The binder covers a surface on the SnoaL-like domain-containing protein from Streptomyces, where the exposed edge of a strand runs beside a helix. The strand offers backbone groups for pairing. The helix offers a mix of greasy and acidic side chains, and a second strand and nearby loops border the site.

Target sequence: MSAPALPAPHTTPTAPPAPPAPQTAGAGAGAGVDEAAVHALVRDWYAALDRHEEVSGLLRMLAPQGLVMQFPEGTIEGIEGFSLWYETVTHLFFDEIHDITAVHIEPPDPAPGAGGVPGAGGELVRVGVEVRWQTRRWMAPAATSQWLGFDAAQSWTLTPAPDGSLRILTYRVDSLTPLPGSAPL

Starting binder sequence, a 63-residue minibinder: MTLAEKIREAEEDGVFKKYGSGLFRFFKLLLENDPEAAERIYERVMRSLSPAQRRRRRRRRRR

Predicted starting complex, target first:
Amino acid sequence: MSAPALPAPHTTPTAPPAPPAPQTAGAGAGAGVDEAAVHALVRDWYAALDRHEEVSGLLRMLAPQGLVMQFPEGTIEGIEGFSLWYETVTHLFFDEIHDITAVHIEPPDPAPGAGGVPGAGGELVRVGVEVRWQTRRWMAPAATSQWLGFDAAQSWTLTPAPDGSLRILTYRVDSLTPLPGSAPL
Amino acid sequence: MTLAEKIREAEEDGVFKKYGSGLFRFFKLLLENDPEAAERIYERVMRSLSPAQRRRRRRRRRR
């Protein structure tokens, strides 16, 4: 009795084509935003999720106050809510792969903040993130799993931290579009 | 009381409210797929309740 002939093609995307060069909306992002830091954060976030890293590794990428993550199923709030969510989903899903297909850094808001000091420690960076997510989920009580695949479009805001790093403040899944053959979520 | 009933009661009592509206949905999925993990997370959440929250829940469960 053979396993399905091609379970492996459903568990990993082929290496995506080279992502389009990260696109800044014009050159305005360079004045107050380290675009390489944005790309590194997005890359490091999904690499950590795919490896199911210890939660402390993910917490360093999150705002310690005011975190909001919005999923189609509902909202998760704060680093405590994230930590519970993370423990939950790392027991549900395995063999996770997030292939980043686009990162769009929005230009800063043209209206200056009160006082008009751009980048003075509080300016938010808005980022569009597109990923192809593939994973497997256990079909308890059976000793089988099912493959899930989605293209996700997301809207993030990032806040600078005192150490100069960028942290995720808001994280919204705008859409999840199933790939052909995906089980429903 | 089953774990599923305990989790539903905790949600009705607002225990998960500070974590946002979506945690309960993910937690129910976990209960279906890994009930031992769900129990550990539930117990951790219950241990973190404030004294006022614990007192309020005891009054609701009075005989």
């Amino acid at each position: 009795m053979s396993a399905p002939a091609l379970p492996a093609p459903h568990t990993t995307p082929t290496a995506p084509p080279a992502p389009p060069a990260p696109q800044t909306a014009g050159a305005g992002a360079g004045a107050g935003v380290d675009e390489a830091a944005v790309h590194a954060l997005v890359r490091d976030w999904y690499a950590a999720l795919d490896r199911h890293e210890e939660v402390s590794g993910l917490l360093r990428m999150l705002a310690p106050q005011g975190l909001v993550m919005q999923f189609p199923e509902g909202t998760i709030e704060g680093i405590e809510g994230f930590s519970l969510w993370y423990e939950t989903v790392t027991h549900l899903f395995f063999d996770e792969i997030h292939d980043i297909t686009a990162v769009h850094i929005e230009p800063p808001d043209p209206a200056p903040g009160a006082g008009g000091v751009p980048g003075a420690g509080g300016e938010l960076v808005r980022v569009g993130v597109e990923v192809r997510w593939q994973t497997r989920r256990w079909m308890a009580p059976a000793a089988t799993s099912q493959w899930l695949g989605f293209d996700a479009a997301q809207s993030w805001t990032l806040t600078p931290a005192p150490d100069g790093s960028l942290r995720i403040l808001t994280y919204r899944v705008d859409s999840l579009t199933p790939l052909p053959g995906s089980a429903p979520l | 009381m089953t774990l599923a009933e305990k989790i539903r009661e905790a949600e009705e009592d607002g225990v998960f409210k500070k974590y946002g509206s979506g945690l309960f949905r993910f937690f129910k999925l976990l209960l279906e797929n890994d009930p031992e993990a769900a129990e550990r997370i539930y117990e951790r959440v219950m241990r973190s309740l404030s004294p006022a929250q614990r007192r309020r829940r005891r009054r609701r469960r009075r005989r």

The structures here are computed, and every stated effect on binding is a plausible estimate from a structure prediction model, not a laboratory result.

On the target, the strand spans G74 to E77 and the helix contributes residues from E80 to L92. L84, W85, V89 and L92 are its hydrophobic features, while E73, E77, E80 and E87 supply negative charge. In the starting design, the backbones of binder residues Y19, S21 and G22 hydrogen-bonded with the strand, Y19 to E77 and the other two to T75. The binder's third helix laid L23, F26, L29 and L30 along the target helix. Its fourth helix added A37, I41 and V45, and R44 formed a salt bridge with the target's E87. This design was the first baseline, and each variant below was compared with the best design at that point.

Variant 1: V45T

This substitution was in the binder's fourth helix, where V45 rested against the target's L84. The variant was inferior by the score, and the baseline stayed as it was. T45 still touched L84, so the contact itself survived. Threonine is more polar than valine, which may make it a poorer partner for a leucine. Elsewhere, the binder's R25 lost its contact with the target's E73.

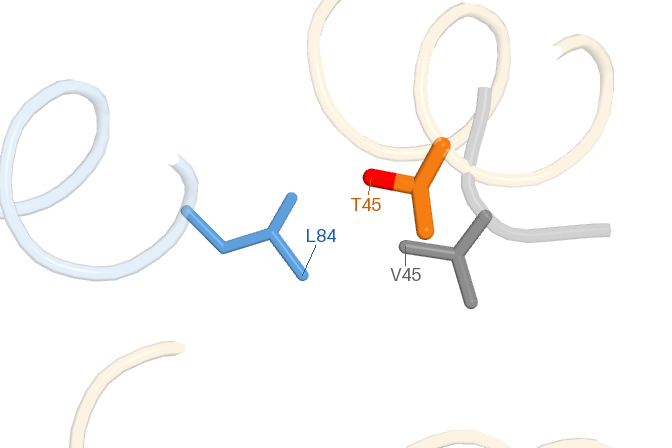
Close-up of V45T near the target's L84, with the old side chain in gray, the new one in orange and the target residue in blue. Dashes in these pictures mark polar contacts in a single prediction; the text follows the consensus of the predictions, so the two can differ.

Variant 2: R25T/L29Q

Both substitutions fell in the binder's third helix, R25 beside the target's E73 and L29 beside its L92. Together they were predicted to boost binding, and the pair became the new baseline. T25 and Q29 kept the contacts of the residues they replaced. The neighbouring F26 shifted, giving up W85 and gaining L92, F93 and L185 on the target. That shift may have contributed, but the two substitutions were not separated, so neither can be credited alone.

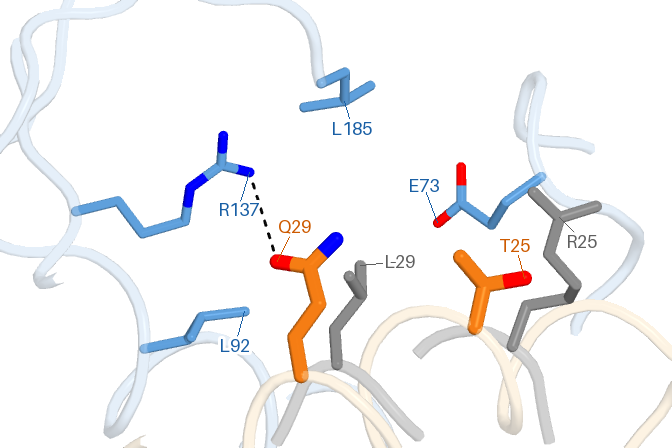
Close-up of R25T and L29Q with the target's E73, L92, R137 and L185.

Variant 3: L30T/A37Y

L30, in the third helix, lay against the target's T88 and H91, and A37, in the fourth, touched H91. With both replaced, the variant was predicted to bind more weakly, and the baseline was kept. T30 held on to T88 but lost H91. Y37 reached more of the target, touching T88 and H91 while its side chain hydrogen-bonded to the backbone of E87. F26 moved back to W85 and lost L92, F93 and L185. The new tyrosine contacts evidently did not offset the other changes, one of which was a smaller, more polar side chain at position 30. Which substitution did the harm is unresolved.

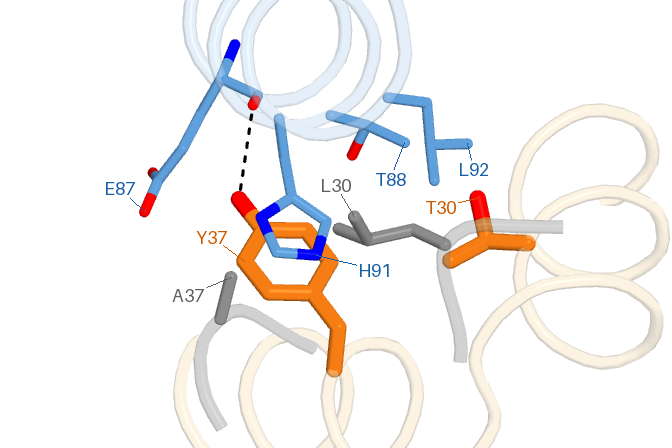
Close-up of L30T and A37Y with the target's E87, T88, H91 and L92.

Variant 4: R44Q

Here the arginine that formed a salt bridge with the target's E87 became an uncharged glutamine. The score was essentially unchanged, and the baseline was retained. Q44 lay against L84 instead, and the binder's R40 formed a salt bridge with E87. That replacement may explain why losing the charge at position 44 cost so little: the acidic residue still had a positive partner.

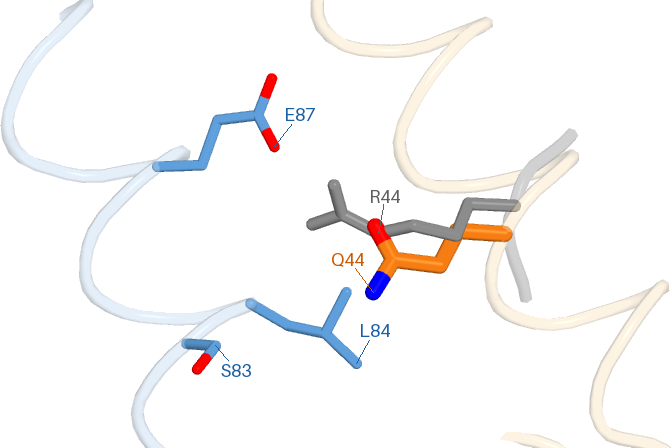
Close-up of R44Q with the target's S83, L84 and E87.

Variant 5: F27N

F27 sat in the third helix and only grazed the target's T88. Its replacement by asparagine was predicted to diminish binding severely, so the baseline did not change. The model could not place N27 with confidence, and so slight a contact with T88 cannot account for so large a loss. One possibility is that position 27 needs a hydrophobic side chain to support the binder itself, a role that polar asparagine would fill poorly.

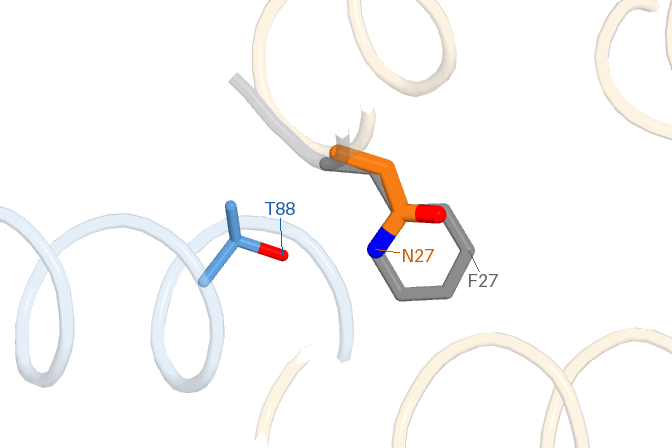
Close-up of F27N with the target's T88.

Variant 6: F27M/R44W

This variant placed methionine at position 27 and tryptophan at position 44. It was inferior by the score, and neither substitution was carried forward. M27 made no lasting contact with the target. W44 rested on L84, but the salt bridge between R44 and E87 was gone, and this time no other residue was seen to replace it. L23 lost W85, while F26 exchanged L92 and F93 for F71 and W85. The missing charge pairing may have mattered, though the change at position 27 clouds that reading.

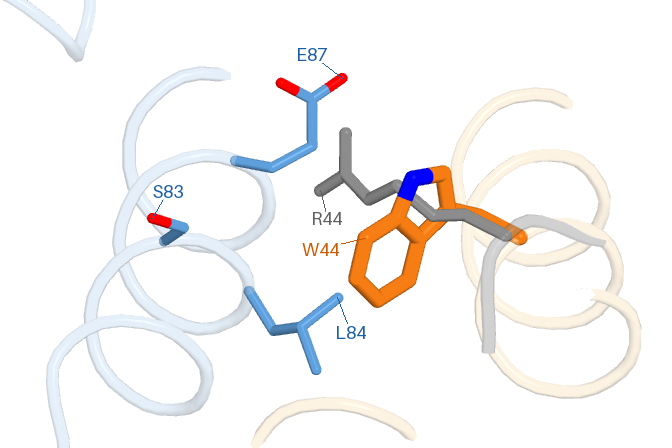
Close-up of R44W with the target's S83, L84 and E87.

Variant 7: S21Q/N33Q/I41V

S21 paired with the target's T75 through its backbone and also hydrogen-bonded to the T75 backbone through its side chain. N33 touched L92 and hydrogen-bonded to the backbones of W138 and A140, while I41 lay against E87 and T88. Changing all three was predicted to weaken binding greatly, and the baseline stood. Q21 merely brushed E73 and T75, and the backbone pairing of both S21 and G22 with T75 disappeared. Q33 kept L92 and the A140 backbone but not W138, and V41 kept only E87. Losing the strand pairing is a likely contributor, since several hydrogen bonds went at once, but the three substitutions were not tested apart.

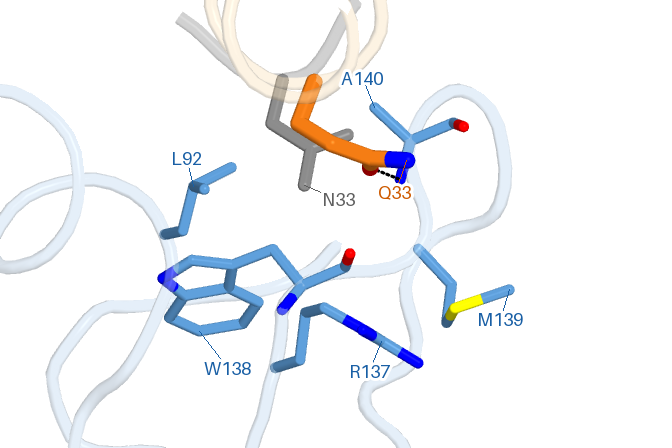
Close-up of N33Q with the target's L92, R137, W138, M139 and A140.

Variant 8: D34Y/I41R

D34, in a loop, had only a marginal contact with the target's H91, while I41 lay against E87 and T88. The double variant was far inferior by the score, and the baseline remained in place. Neither new residue was positioned confidently, so there are no reliable contacts to explain the result. Arginine did bring a positive charge near E87, but it also removed a hydrophobic side chain, which may have been the greater effect. The part played by D34Y is unknown.

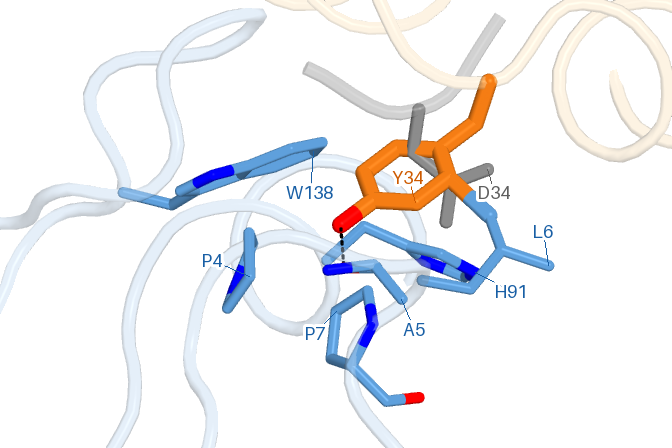
Close-up of D34Y with the target's P4, A5, L6, P7, H91 and W138.

Variant 9: F26A

F26 was the broadest hydrophobic contact in the third helix, touching E73, V89, L92, F93 and L185 on the target. Cutting it back to alanine was predicted to tighten binding, and A26 entered the baseline. The new side chain made only light contact with E73, W85, T88, V89 and L92. Contact was lost, not gained, so the contacts alone do not explain the improvement. A plausible reading is that the bulky ring was crowded here and the small methyl group relieved the strain.

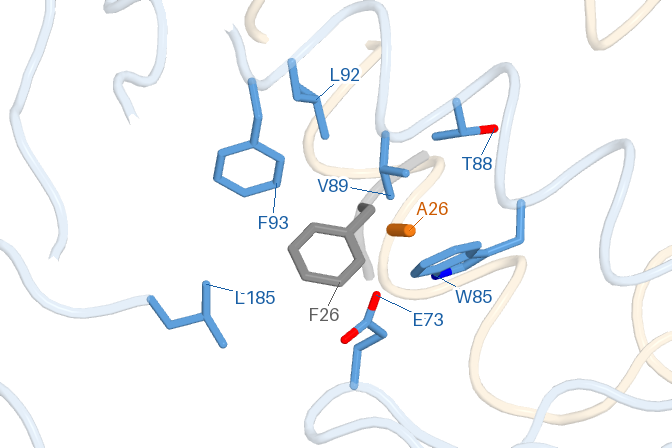
Close-up of F26A with the target's E73, W85, T88, V89, L92, F93 and L185.

Variant 10: Y19F/F27L/N33Q

Three binder positions changed together: Y19 beside E77, E80, G81 and L84, F27 near T88, and N33 against L92. The combination was superior by the score and became the baseline. F19 kept the backbone pairing with E77 and the contacts with E80, G81 and L84, losing only tyrosine's hydrogen bond to E80. The binder's S48 now hydrogen-bonded to E80. L27 still just grazed T88, whereas Q33 touched both L92 and W138 and hydrogen-bonded to the W138 backbone. Glutamine's longer reach may have helped, but the gain belongs to the set.

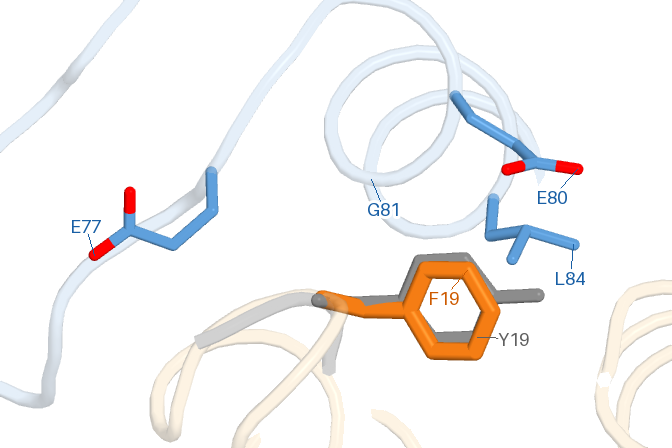
Close-up of Y19F with the target's E77, E80, G81 and L84.

Variant 11: G22L/Q29T/A37N

G22 paired with T75 through its backbone, Q29 lay against L92, and A37 touched H91. Replacing all three was predicted to diminish binding sharply, so the baseline was left unchanged. L22 kept its backbone bond and spread over F71, E73, G74, T75, I76 and W85. T29 and N37 kept their predecessors' contacts, but T25 lost both its contact with E73 and its hydrogen bond to that residue's backbone. More contact at position 22 did not mean a better prediction. A large side chain may be too bulky beside the strand, although the other two substitutions could share the blame.

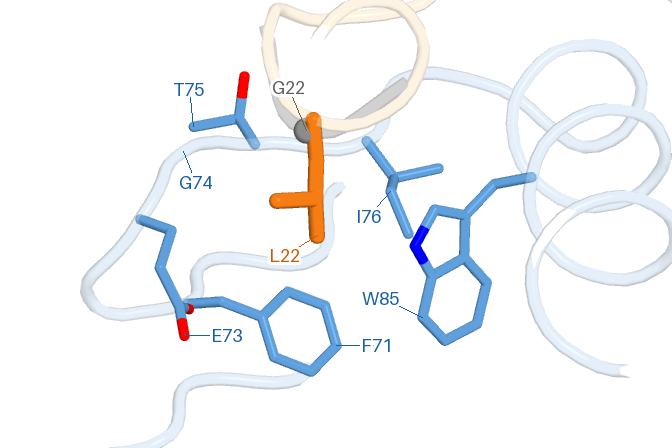
Close-up of G22L with the target's F71, E73, G74, T75, I76 and W85.

Variant 12: F19N/A37H/I41L

This set put asparagine at 19, histidine at 37 and leucine at 41. It was predicted to bind much more weakly, and none of it was kept. In the baseline, F19 had covered E80, G81 and L84, A37 had met H91, and I41 had met E87 and T88. None of the three replacements could be placed confidently. Exchanging an aromatic ring for a small polar group at 19 is one reasonable suspect, but the data do not isolate it.

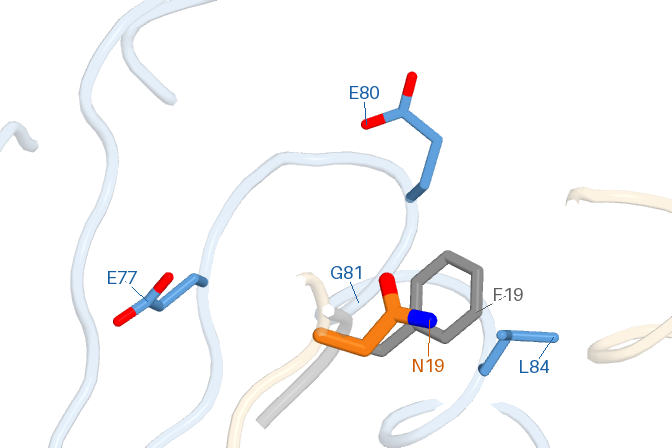
Close-up of F19N with the target's E77, E80, G81 and L84.

Variant 13: A26L

This substitution enlarged the small residue that rested on the target's T88. The variant was inferior by the score, and A26 stayed in the baseline. L26 reached E73 and W85, and R40 gained a hydrogen bond to H91. In return, L23 lost W85 and S48 lost its hydrogen bond to E80. The added bulk may have disturbed its neighbours, which would fit a preference for a small side chain here.

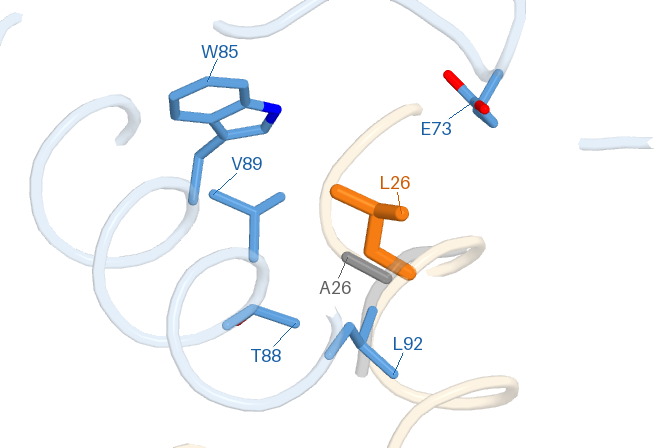
Close-up of A26L with the target's E73, W85, T88, V89 and L92.

Variant 14: D13E/S48K

D13, in the first helix, had no stable contact with the target, while S48, in the fourth, hydrogen-bonded to E80. Changing both left the score about level, and the baseline was not replaced. E13 preserved the negative charge and likewise stayed clear of the target. K48 lost the hydrogen bond but rested against L84, a trade that may have roughly balanced.

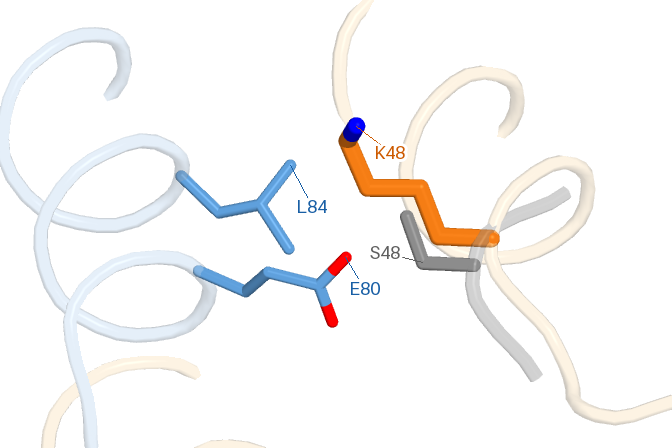
Close-up of S48K, from the variant that also carried D13E, with the target's E80 and L84.

Variant 15: S48K

With D13 left in place, lysine at position 48 again made no appreciable difference by the score, and the baseline held. K48 once more exchanged the hydrogen bond to E80 for contact with L84. R44 also lost its side-chain packing against E87. The matching result suggests that position 48 tolerates either residue.

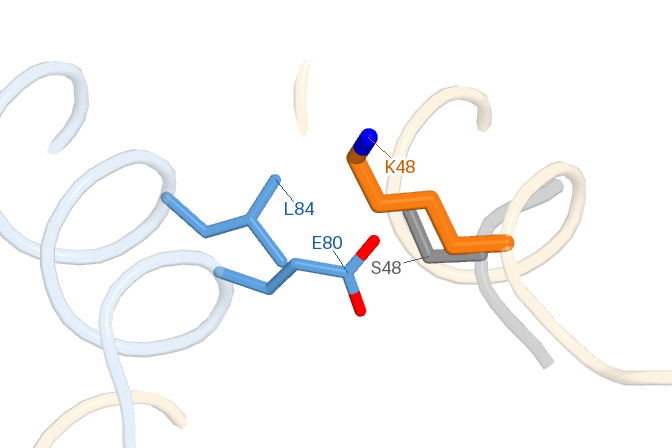
Close-up of S48K as a single substitution, with the target's E80 and L84.

The best design overall was therefore the Y19F/F27L/N33Q variant, which also carried R25T, L29Q and F26A. It was predicted to bind far more tightly than the starting design, and its modelled interface was confident.

Final binder sequence: MTLAEKIREAEEDGVFKKFGSGLFTALKQLLEQDPEAAERIYERVMRSLSPAQRRRRRRRRRR

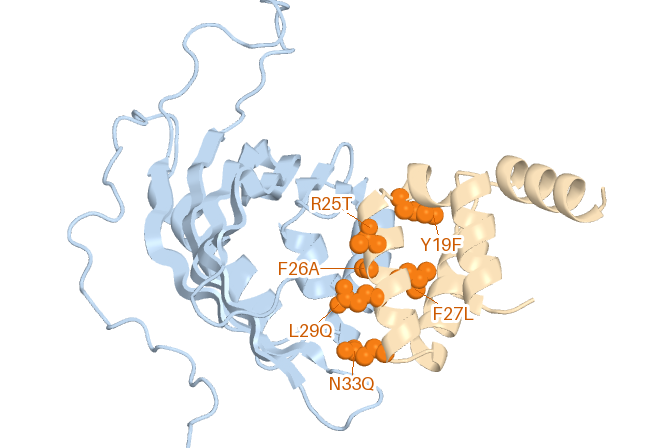
The whole final complex, with the target in pale blue, the binder in pale orange and the side chains that differ from the start shown as orange spheres.

What this target wants from a binder

The predictions favor a binder that pairs with the target's strand and lays a closely fitted, mostly hydrophobic face along its helix. Positions 19, 21 and 22 carry the pairing, with E77 and T75. An aromatic residue suits 19, serine suits 21 and glycine suits 22. The variants with a longer side chain at 21 or 22 fared far worse, though always alongside other changes.

On the third helix, the predictions most clearly favor a small residue at 26: alanine outranked both phenylalanine and leucine there. Position 27 hardly touches the target, yet asparagine was very damaging, so a hydrophobic residue is the safer choice. L23 and L30 supply greasy contact with the target helix. Threonine and glutamine are acceptable at 25 and 29 as a pair, and glutamine at 33 can reach the W138 backbone, although it appeared in both a favorable and an unfavorable combination.

On the fourth helix, valine is preferred to threonine at 45, facing L84. Isoleucine at 41 and alanine at 37 were never improved upon, but their replacements were always tested in company. A positive charge near E87 looks useful, and it may come from R44 or R40. Position 48 accepts serine or lysine.

What to avoid is bulk at 26, polarity at 27, and the assumption that more contact means better binding. Several variants gained contacts and were still predicted to bind less well.